User: The target is the catalytic subunit of molybdopterin synthase, an enzyme of molybdenum cofactor biosynthesis.

Target sequence: MIDNWLREIKENPQSKSAGMILIHNGIVRETSKDGKPVKGMKLSYDAKKLNEIIHDIKTKQGIVDVRVWINEGELKVGDDIMIVLVAGRLRTDVFPALQELVGKIKNEVVNEEEIF

Starting nanobody: QVQLVESGGGLVQAGGSLRLSCTASGRTSSLFDMAWFRQAPGKEREFLATVYWDDGETYYMDSVKGRFTISRDKGKNTVYLQMDSLKPEDTAVYYCTAGTRESYSASYWGQGTQVTVSS

Predicted complex (target, then binder):
Amino acid sequence: MIDNWLREIKENPQSKSAGMILIHNGIVRETSKDGKPVKGMKLSYDAKKLNEIIHDIKTKQGIVDVRVWINEGELKVGDDIMIVLVAGRLRTDVFPALQELVGKIKNEVVNEEEIF
Amino acid sequence: QVQLVESGGGLVQAGGSLRLSCTASGRTSSLFDMAWFRQAPGKEREFLATVYWDDGETYYMDSVKGRFTISRDKGKNTVYLQMDSLKPEDTAVYYCTAGTRESYSASYWGQGTQVTVSS
């Protein structure tokens, strides 16, 4: 998946202005944010809301491409939760865009139900 | 893997109408949405509208709501943008985009079609 995305972006003539690619890979931890043991996670998401957020991120200055995959279903510790890619002109464009995108995905798009 | 070809751009007088078309080819079985963006000279790209491929639900930005209508023909893998009551401010290159269930919104872009609205 990631290798294919990198290849597609680098081969796309419209992506020649990209100076960096940044990737976030969320993984199911063995503990929750408050330290409780986690056995797994049920993950679902709102695809239309995700699509709207991606449109918004793609209009920001210096952003060239955005790719998102969300691992919907029942997950175990060590499984991927999501892969989020932002390609853009400069680090100063890409870092804030990825931070905003991941934050919005976590707050507005996914429903994560940890299994203890 | 999805190729997009826009058509229907051109010169039109203010108050007039124009219909843009965009046909998707290649791996179209996973189309999630098709959308329109535009970019005027010296300005950033502007998202305008999207149509979701399976159910035909539409979403518009306020700047074009009521004047522009997005629609699709699934059998032809084609999205349309009907533009009415055109203003000189609508002068731009108009881009068709497509999202898939694998990579979502605006993962594929056409080369654009010029729309020029004269006063």

Where is the site?

Model: It centres on the target helix running through Ala47, Lys48, Asn51, His55 and Lys58, with neighbouring strands and loops. Numbering is sequential along each chain, not an antibody scheme. Every structure and outcome here is a computed prediction, not an assay measurement. Each trial swaps nanobody residues in the best design so far, the baseline, and is compared with it.

User: What does p.Tyr52Pro do in CDR2?

Model: It is predicted to bind more weakly. Tyr52 rests against target Lys48 and Asn51, and proline probably cannot cover that surface. The variant has no reliable placement, so its contacts are unknown.

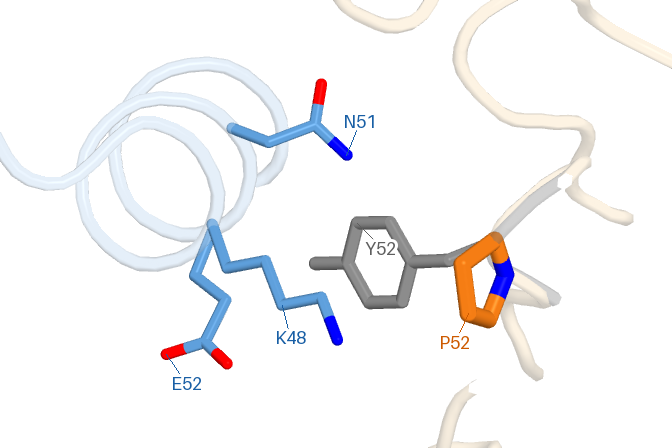
The p.Tyr52Pro swap overlaid on the baseline pose near target Lys48, Asn51 and Glu52, with old side chain gray, new orange and target blue. Only one of the repeated predictions is pictured each time, with dashes for its possible hydrogen bonds; the discussion ignores those that don't recur across predictions.

User: And p.Glu57Arg, in the same loop?

Model: This is predicted to bind worse. Glu57 forms a salt bridge with target Lys48. No dependable pose emerges, but arginine would put like charges together.

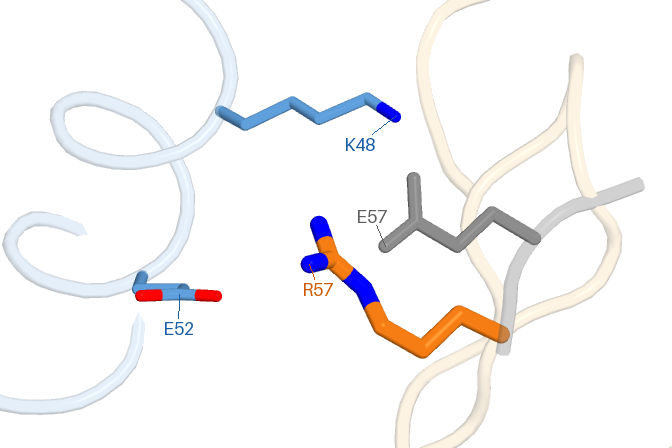
The p.Glu57Arg swap with target Lys48 and Glu52.

User: What about p.Asp33His in CDR1?

Model: Weaker binding is predicted. Asp33 hydrogen-bonds to target Asn51 and His55. The bulkier histidine may not reproduce that geometry, though its position is uncertain.

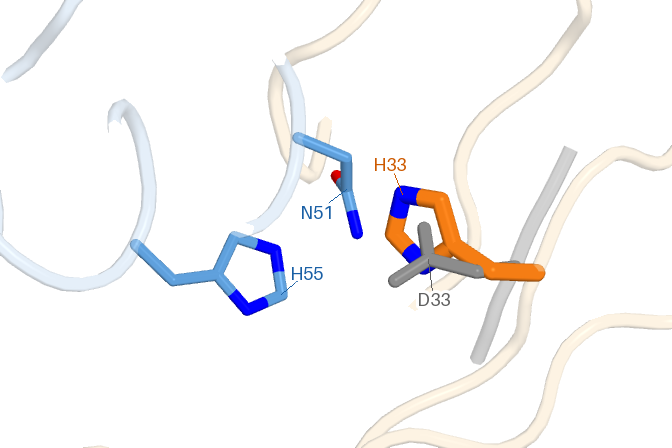
The p.Asp33His swap with target Asn51 and His55.

User: How does p.Asp55Val fare in CDR2?

Model: It is predicted to bind worse. Asp55 also pairs with target Lys48. The pose is unresolved, but uncharged valine cannot supply that salt bridge.

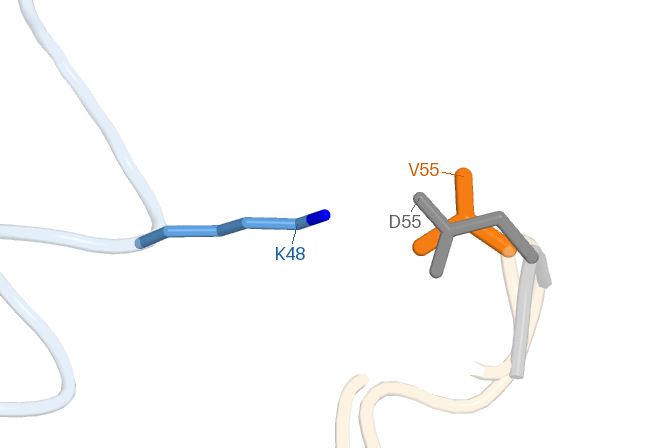
The p.Asp55Val swap overlaid on the baseline pose beside target Lys48.

User: What happens with p.Glu57Tyr?

Model: The variant is predicted to bind more weakly and has no trustworthy pose. Tyrosine can hydrogen-bond but lacks the charge that draws Glu57 to target Lys48.

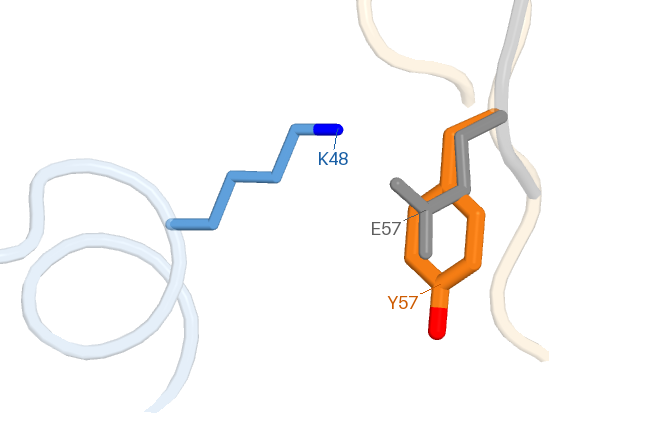
The p.Glu57Tyr swap overlaid on the baseline pose beside target Lys48.

User: And p.Tyr52Gln?

Model: Binding is predicted to be worse, with placement again uncertain. Flexible glutamine probably offers target Lys48 and Asn51 a poorer surface than tyrosine's flat ring.

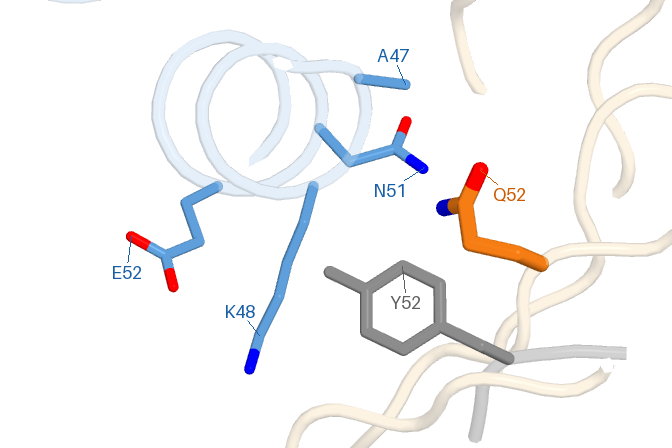
The p.Tyr52Gln swap with target Ala47, Lys48, Asn51 and Glu52.

User: What does p.Glu57Met give?

Model: It is predicted to bind more weakly, without a settled pose. Methionine has roughly glutamate's reach but no charge, suggesting that length alone does not satisfy target Lys48.

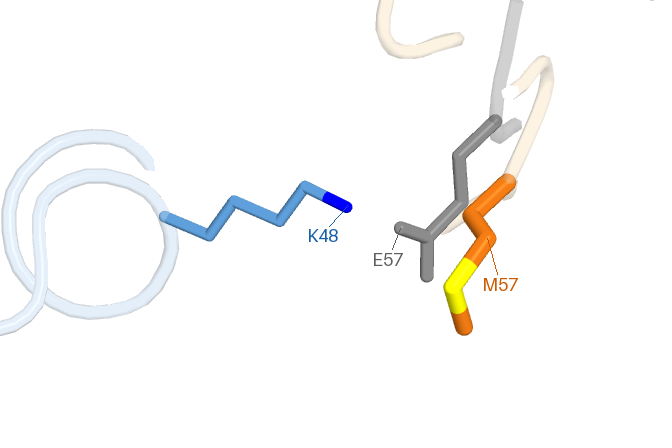
The p.Glu57Met swap with target Lys48.

User: What about p.Phe32Val in CDR1 with p.Ser105Asp in CDR3?

Model: Together they are predicted to bind worse. Phe32 covers target Ala47, Lys48 and Asn51, while Ser105 lies against Asn51, Ile54 and His55 and hydrogen-bonds along the helix. Lost aromatic surface or an awkward new charge could be responsible, but the pose is unreliable and neither swap is isolated.

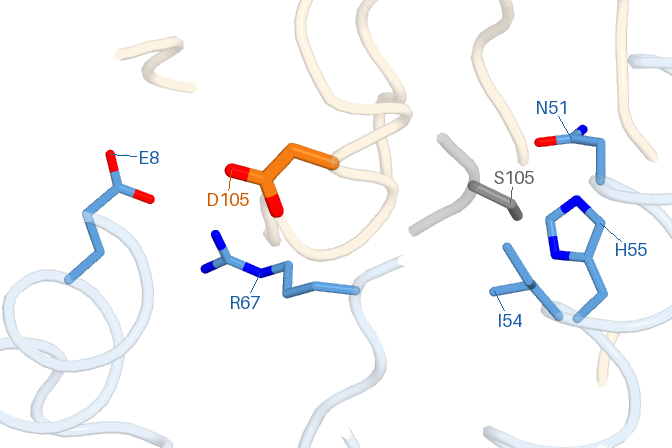
The p.Ser105Asp swap overlaid on the baseline pose near target Asn51, Ile54, His55 and Arg67.

User: And p.Tyr52His?

Model: This one is predicted to bind more weakly. It cannot be placed with confidence, but histidine's smaller, more polar ring may cover target Lys48 and Asn51 less well.

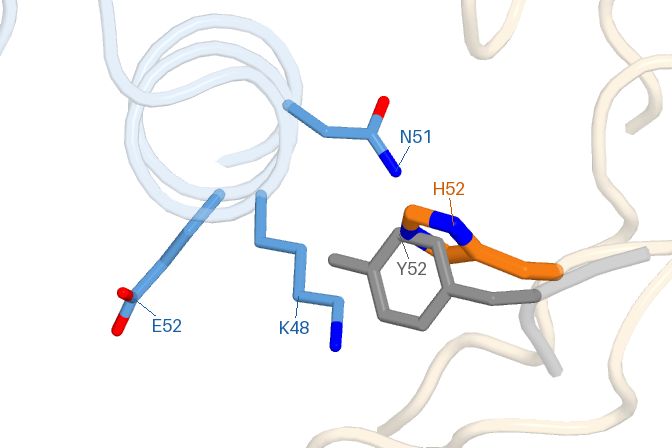
The p.Tyr52His swap with target Lys48, Asn51 and Glu52.

User: What does p.Tyr104Thr do in CDR3?

Model: It is predicted to bind far more tightly and becomes the baseline. Tyr104 touches target Tyr45 and Leu50, hydrogen-bonding to the former. Thr104 instead hydrogen-bonds to the backbone of target Val68, while nanobody Ser105 loses its backbone bond to Asn51. The smaller side chain may let the loop settle more comfortably.

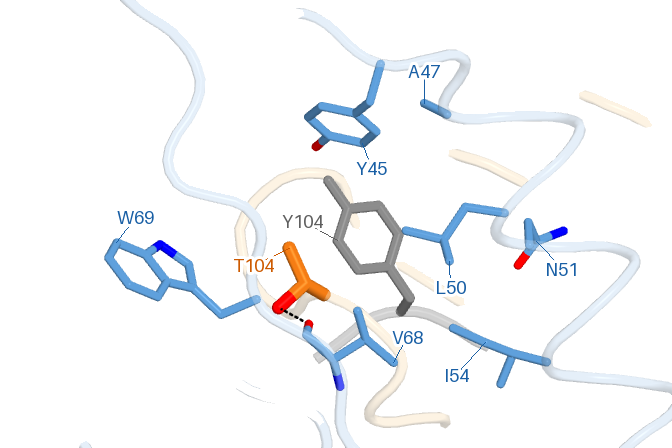
The p.Tyr104Thr swap with target Tyr45, Leu50, Asn51 and Val68.

User: How about p.Ser103Thr with p.Ser107Gly, both in CDR3?

Model: They are predicted to bind about equally well, so the Thr104 baseline stays. Ser103 has no steady contact, whereas Thr103 meets target Trp5. Gly107 gives up serine's hydrogen bond to target Lys58, though nanobody Phe37 and Trp109 now touch that lysine. Gains and losses may cancel.

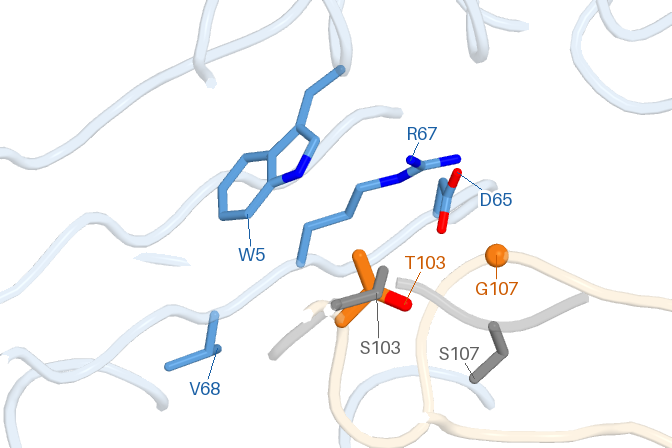
The p.Ser103Thr and p.Ser107Gly swaps, with the old binder overlaid on the new pose, near target Trp5, Asp65 and Arg67.

User: And p.Asp55Tyr?

Model: Far weaker binding is predicted, with no dependable pose. Like valine, tyrosine removes the charge facing target Lys48, which points to that salt bridge mattering.

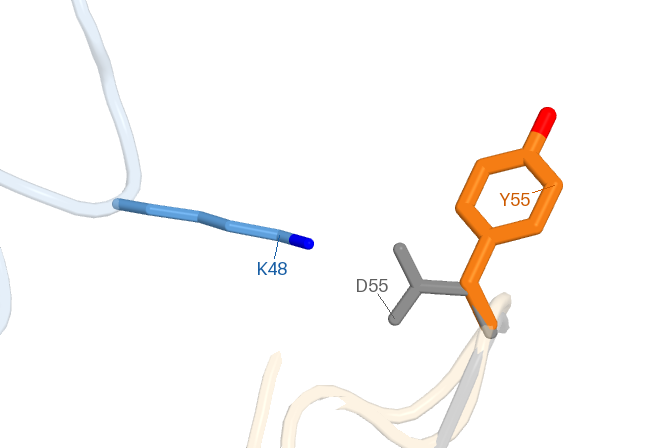
The p.Asp55Tyr swap overlaid on the baseline pose beside target Lys48.

User: What about p.Ala35Gln in CDR1?

Model: It is predicted to bind far worse. Ala35 only grazes target His55. The longer glutamine may crowd that space, though its placement is unknown.

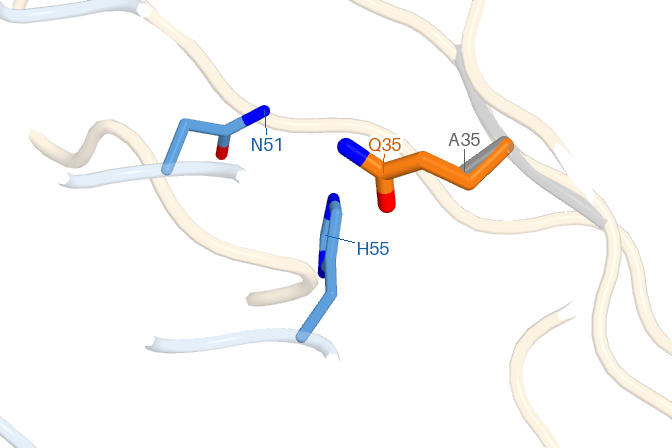
The p.Ala35Gln swap overlaid on the baseline pose near target Asn51 and His55.

User: What happens with p.Tyr52Trp and p.Thr104Tyr together?

Model: The pair is predicted to bind far more weakly and gives no reliable pose. In this baseline Tyr52 hydrogen-bonds to target Glu52 and the Lys48 backbone, and Thr104 to the Val68 backbone. Restoring Tyr104 reverses a large gain and could explain the drop, so tryptophan's own effect is unclear.

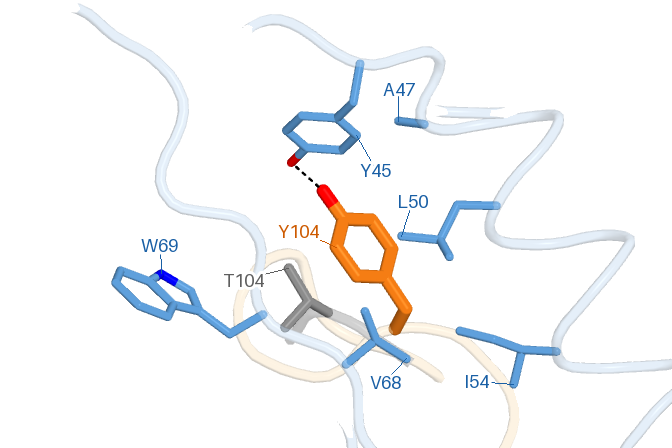
The p.Thr104Tyr swap with target Tyr45, Leu50 and Val68.

User: And p.Thr104Ile?

Model: It is predicted to bind better, making it the new baseline. Isoleucine drops the hydrogen bond to target Val68 and leans on Asn51, while nanobody Ala35 closes against target His55. Both threonine and isoleucine are branched and smaller than tyrosine, so shape probably matters more than a hydroxyl.

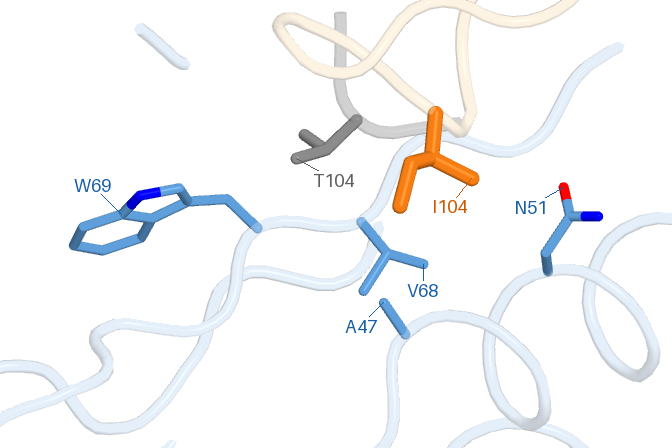
The p.Thr104Ile swap with target Ala47, Asn51 and Val68.

User: What does p.Ser105Gly do next door?

Model: Tighter binding is predicted, and the swap is carried forward. Ser105 touches target Ile54 and Arg67 and hydrogen-bonds to Lys58 and the Val68 backbone. Gly105 uses its backbone to bond to target Asn51 and Lys58, and nanobody Ala106 gains a backbone bond to Lys58. Glycine may let the loop hug the helix, outweighing losses such as nanobody Asp33's bond to target His55.

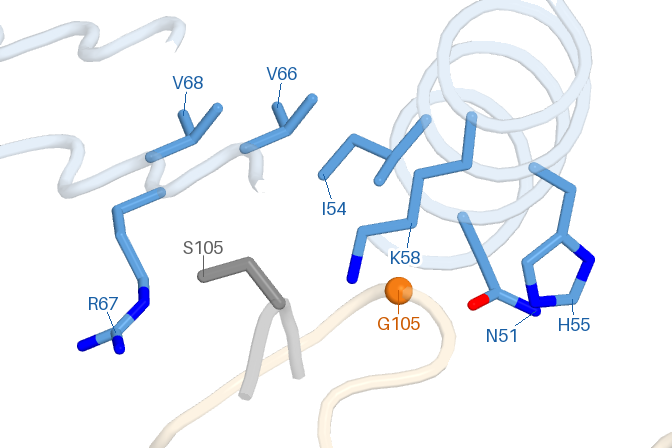
The p.Ser105Gly swap with target Asn51, Ile54, Lys58, Arg67 and Val68.

User: How does p.Ala106Leu fare in that loop?

Model: It is predicted to bind worse. Leucine reaches target Arg67 but loses alanine's backbone bond to Lys58. Nanobody Tyr52, Ile104 and Gly105 all lose interactions with target Asn51, although Ile104 gains a backbone bond to Val68. The extra bulk seems to shift the loop off the helix.

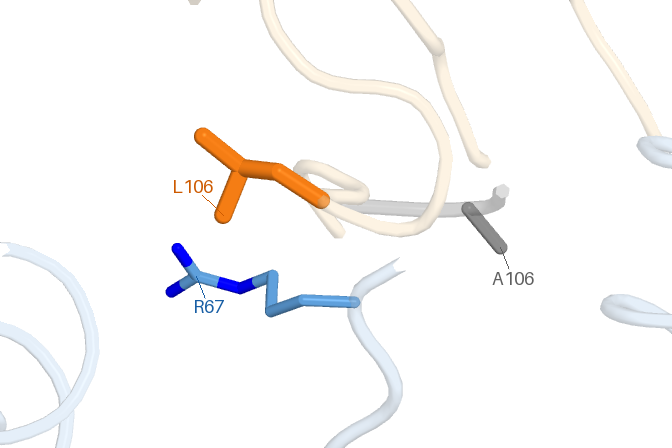
The p.Ala106Leu swap near target Arg67, with the old binder overlaid on the new pose.

User: And p.Glu57Asp with p.Ser107Asp?

Model: These are predicted to bind more weakly, so the Gly105 baseline stands. Asp57 keeps the salt bridge to target Lys48, and Asp107 forms one with Lys58, which serine only brushes. The contacts do not explain the decline, and neither swap is isolated.

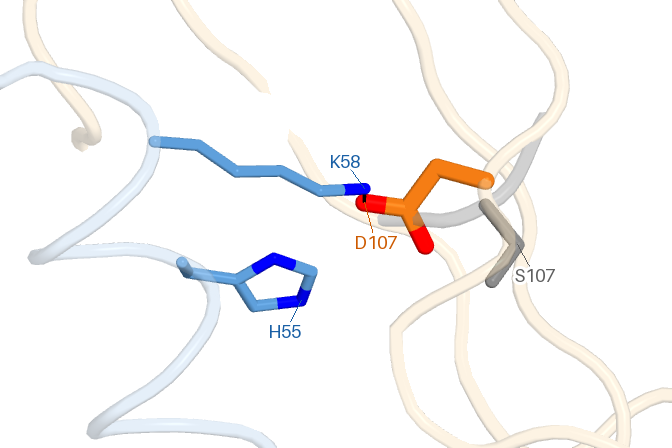
The p.Ser107Asp swap with target His55 and Lys58.

User: What about p.Tyr59Asn in CDR2 with p.Ser107Thr?

Model: The combination is predicted to bind more tightly and becomes the baseline. Tyr59 lies against target Glu52, which Asn59 only skims. Thr107, like serine, lightly touches target Lys58 and also grazes Arg67. Nanobody Glu57 now nestles against target Lys48. These small shifts do not clearly explain the gain, and neither swap can take sole credit.

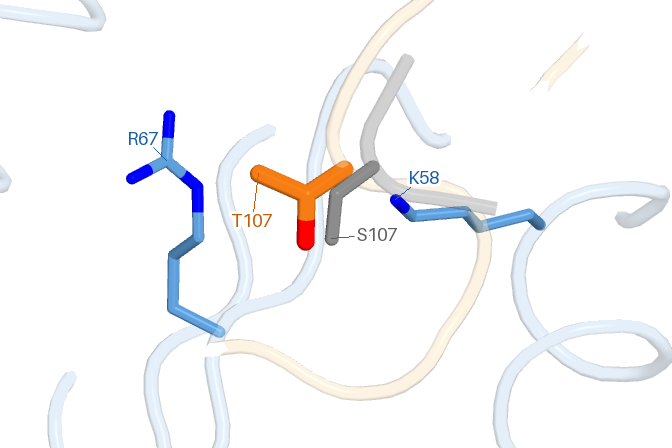
The p.Ser107Thr swap with target Lys58 and Arg67.

User: Which design is best overall?

Model: That last baseline, carrying p.Tyr59Asn, p.Tyr104Ile, p.Ser105Gly and p.Ser107Thr. It is predicted to bind far better than the start, with a confidently modelled interface.

Final nanobody: QVQLVESGGGLVQAGGSLRLSCTASGRTSSLFDMAWFRQAPGKEREFLATVYWDDGETNYMDSVKGRFTISRDKGKNTVYLQMDSLKPEDTAVYYCTAGTRESIGATYWGQGTQVTVSS

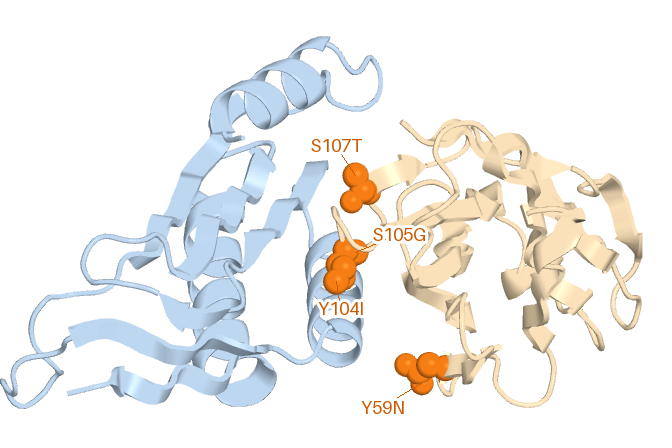
The final complex, with target pale blue, binder pale orange and side chains that differ from the start as orange spheres.

User: So what does this target want from a binder?

Model: The predictions favor surrounding target Lys48 with the nanobody's acidic Asp55 and Glu57 and aromatic Phe32 and Tyr52. Target Asn51 takes hydrogen bonds from Asp33, Tyr52 and the Gly105 backbone. In CDR3 they favor branched, hydrophobic Ile104 against target Ala47, Leu50 and Asn51, followed by small Gly105 and Ala106, whose backbones reach target Lys58.

The framework contributes too, though no trial varies these contacts. Nanobody Phe37 and Phe47 cover target His55, and Arg45 bonds to the backbones of target Lys58 and Ile63.

The predictions disfavor removing either acid facing Lys48, replacing Tyr52 or Asp33 with the residues tried, and adding bulk at nanobody positions 35 and 106 or tyrosine at 104. An extra salt bridge does not guarantee better predicted binding, and a close fit along the helix appears to matter more.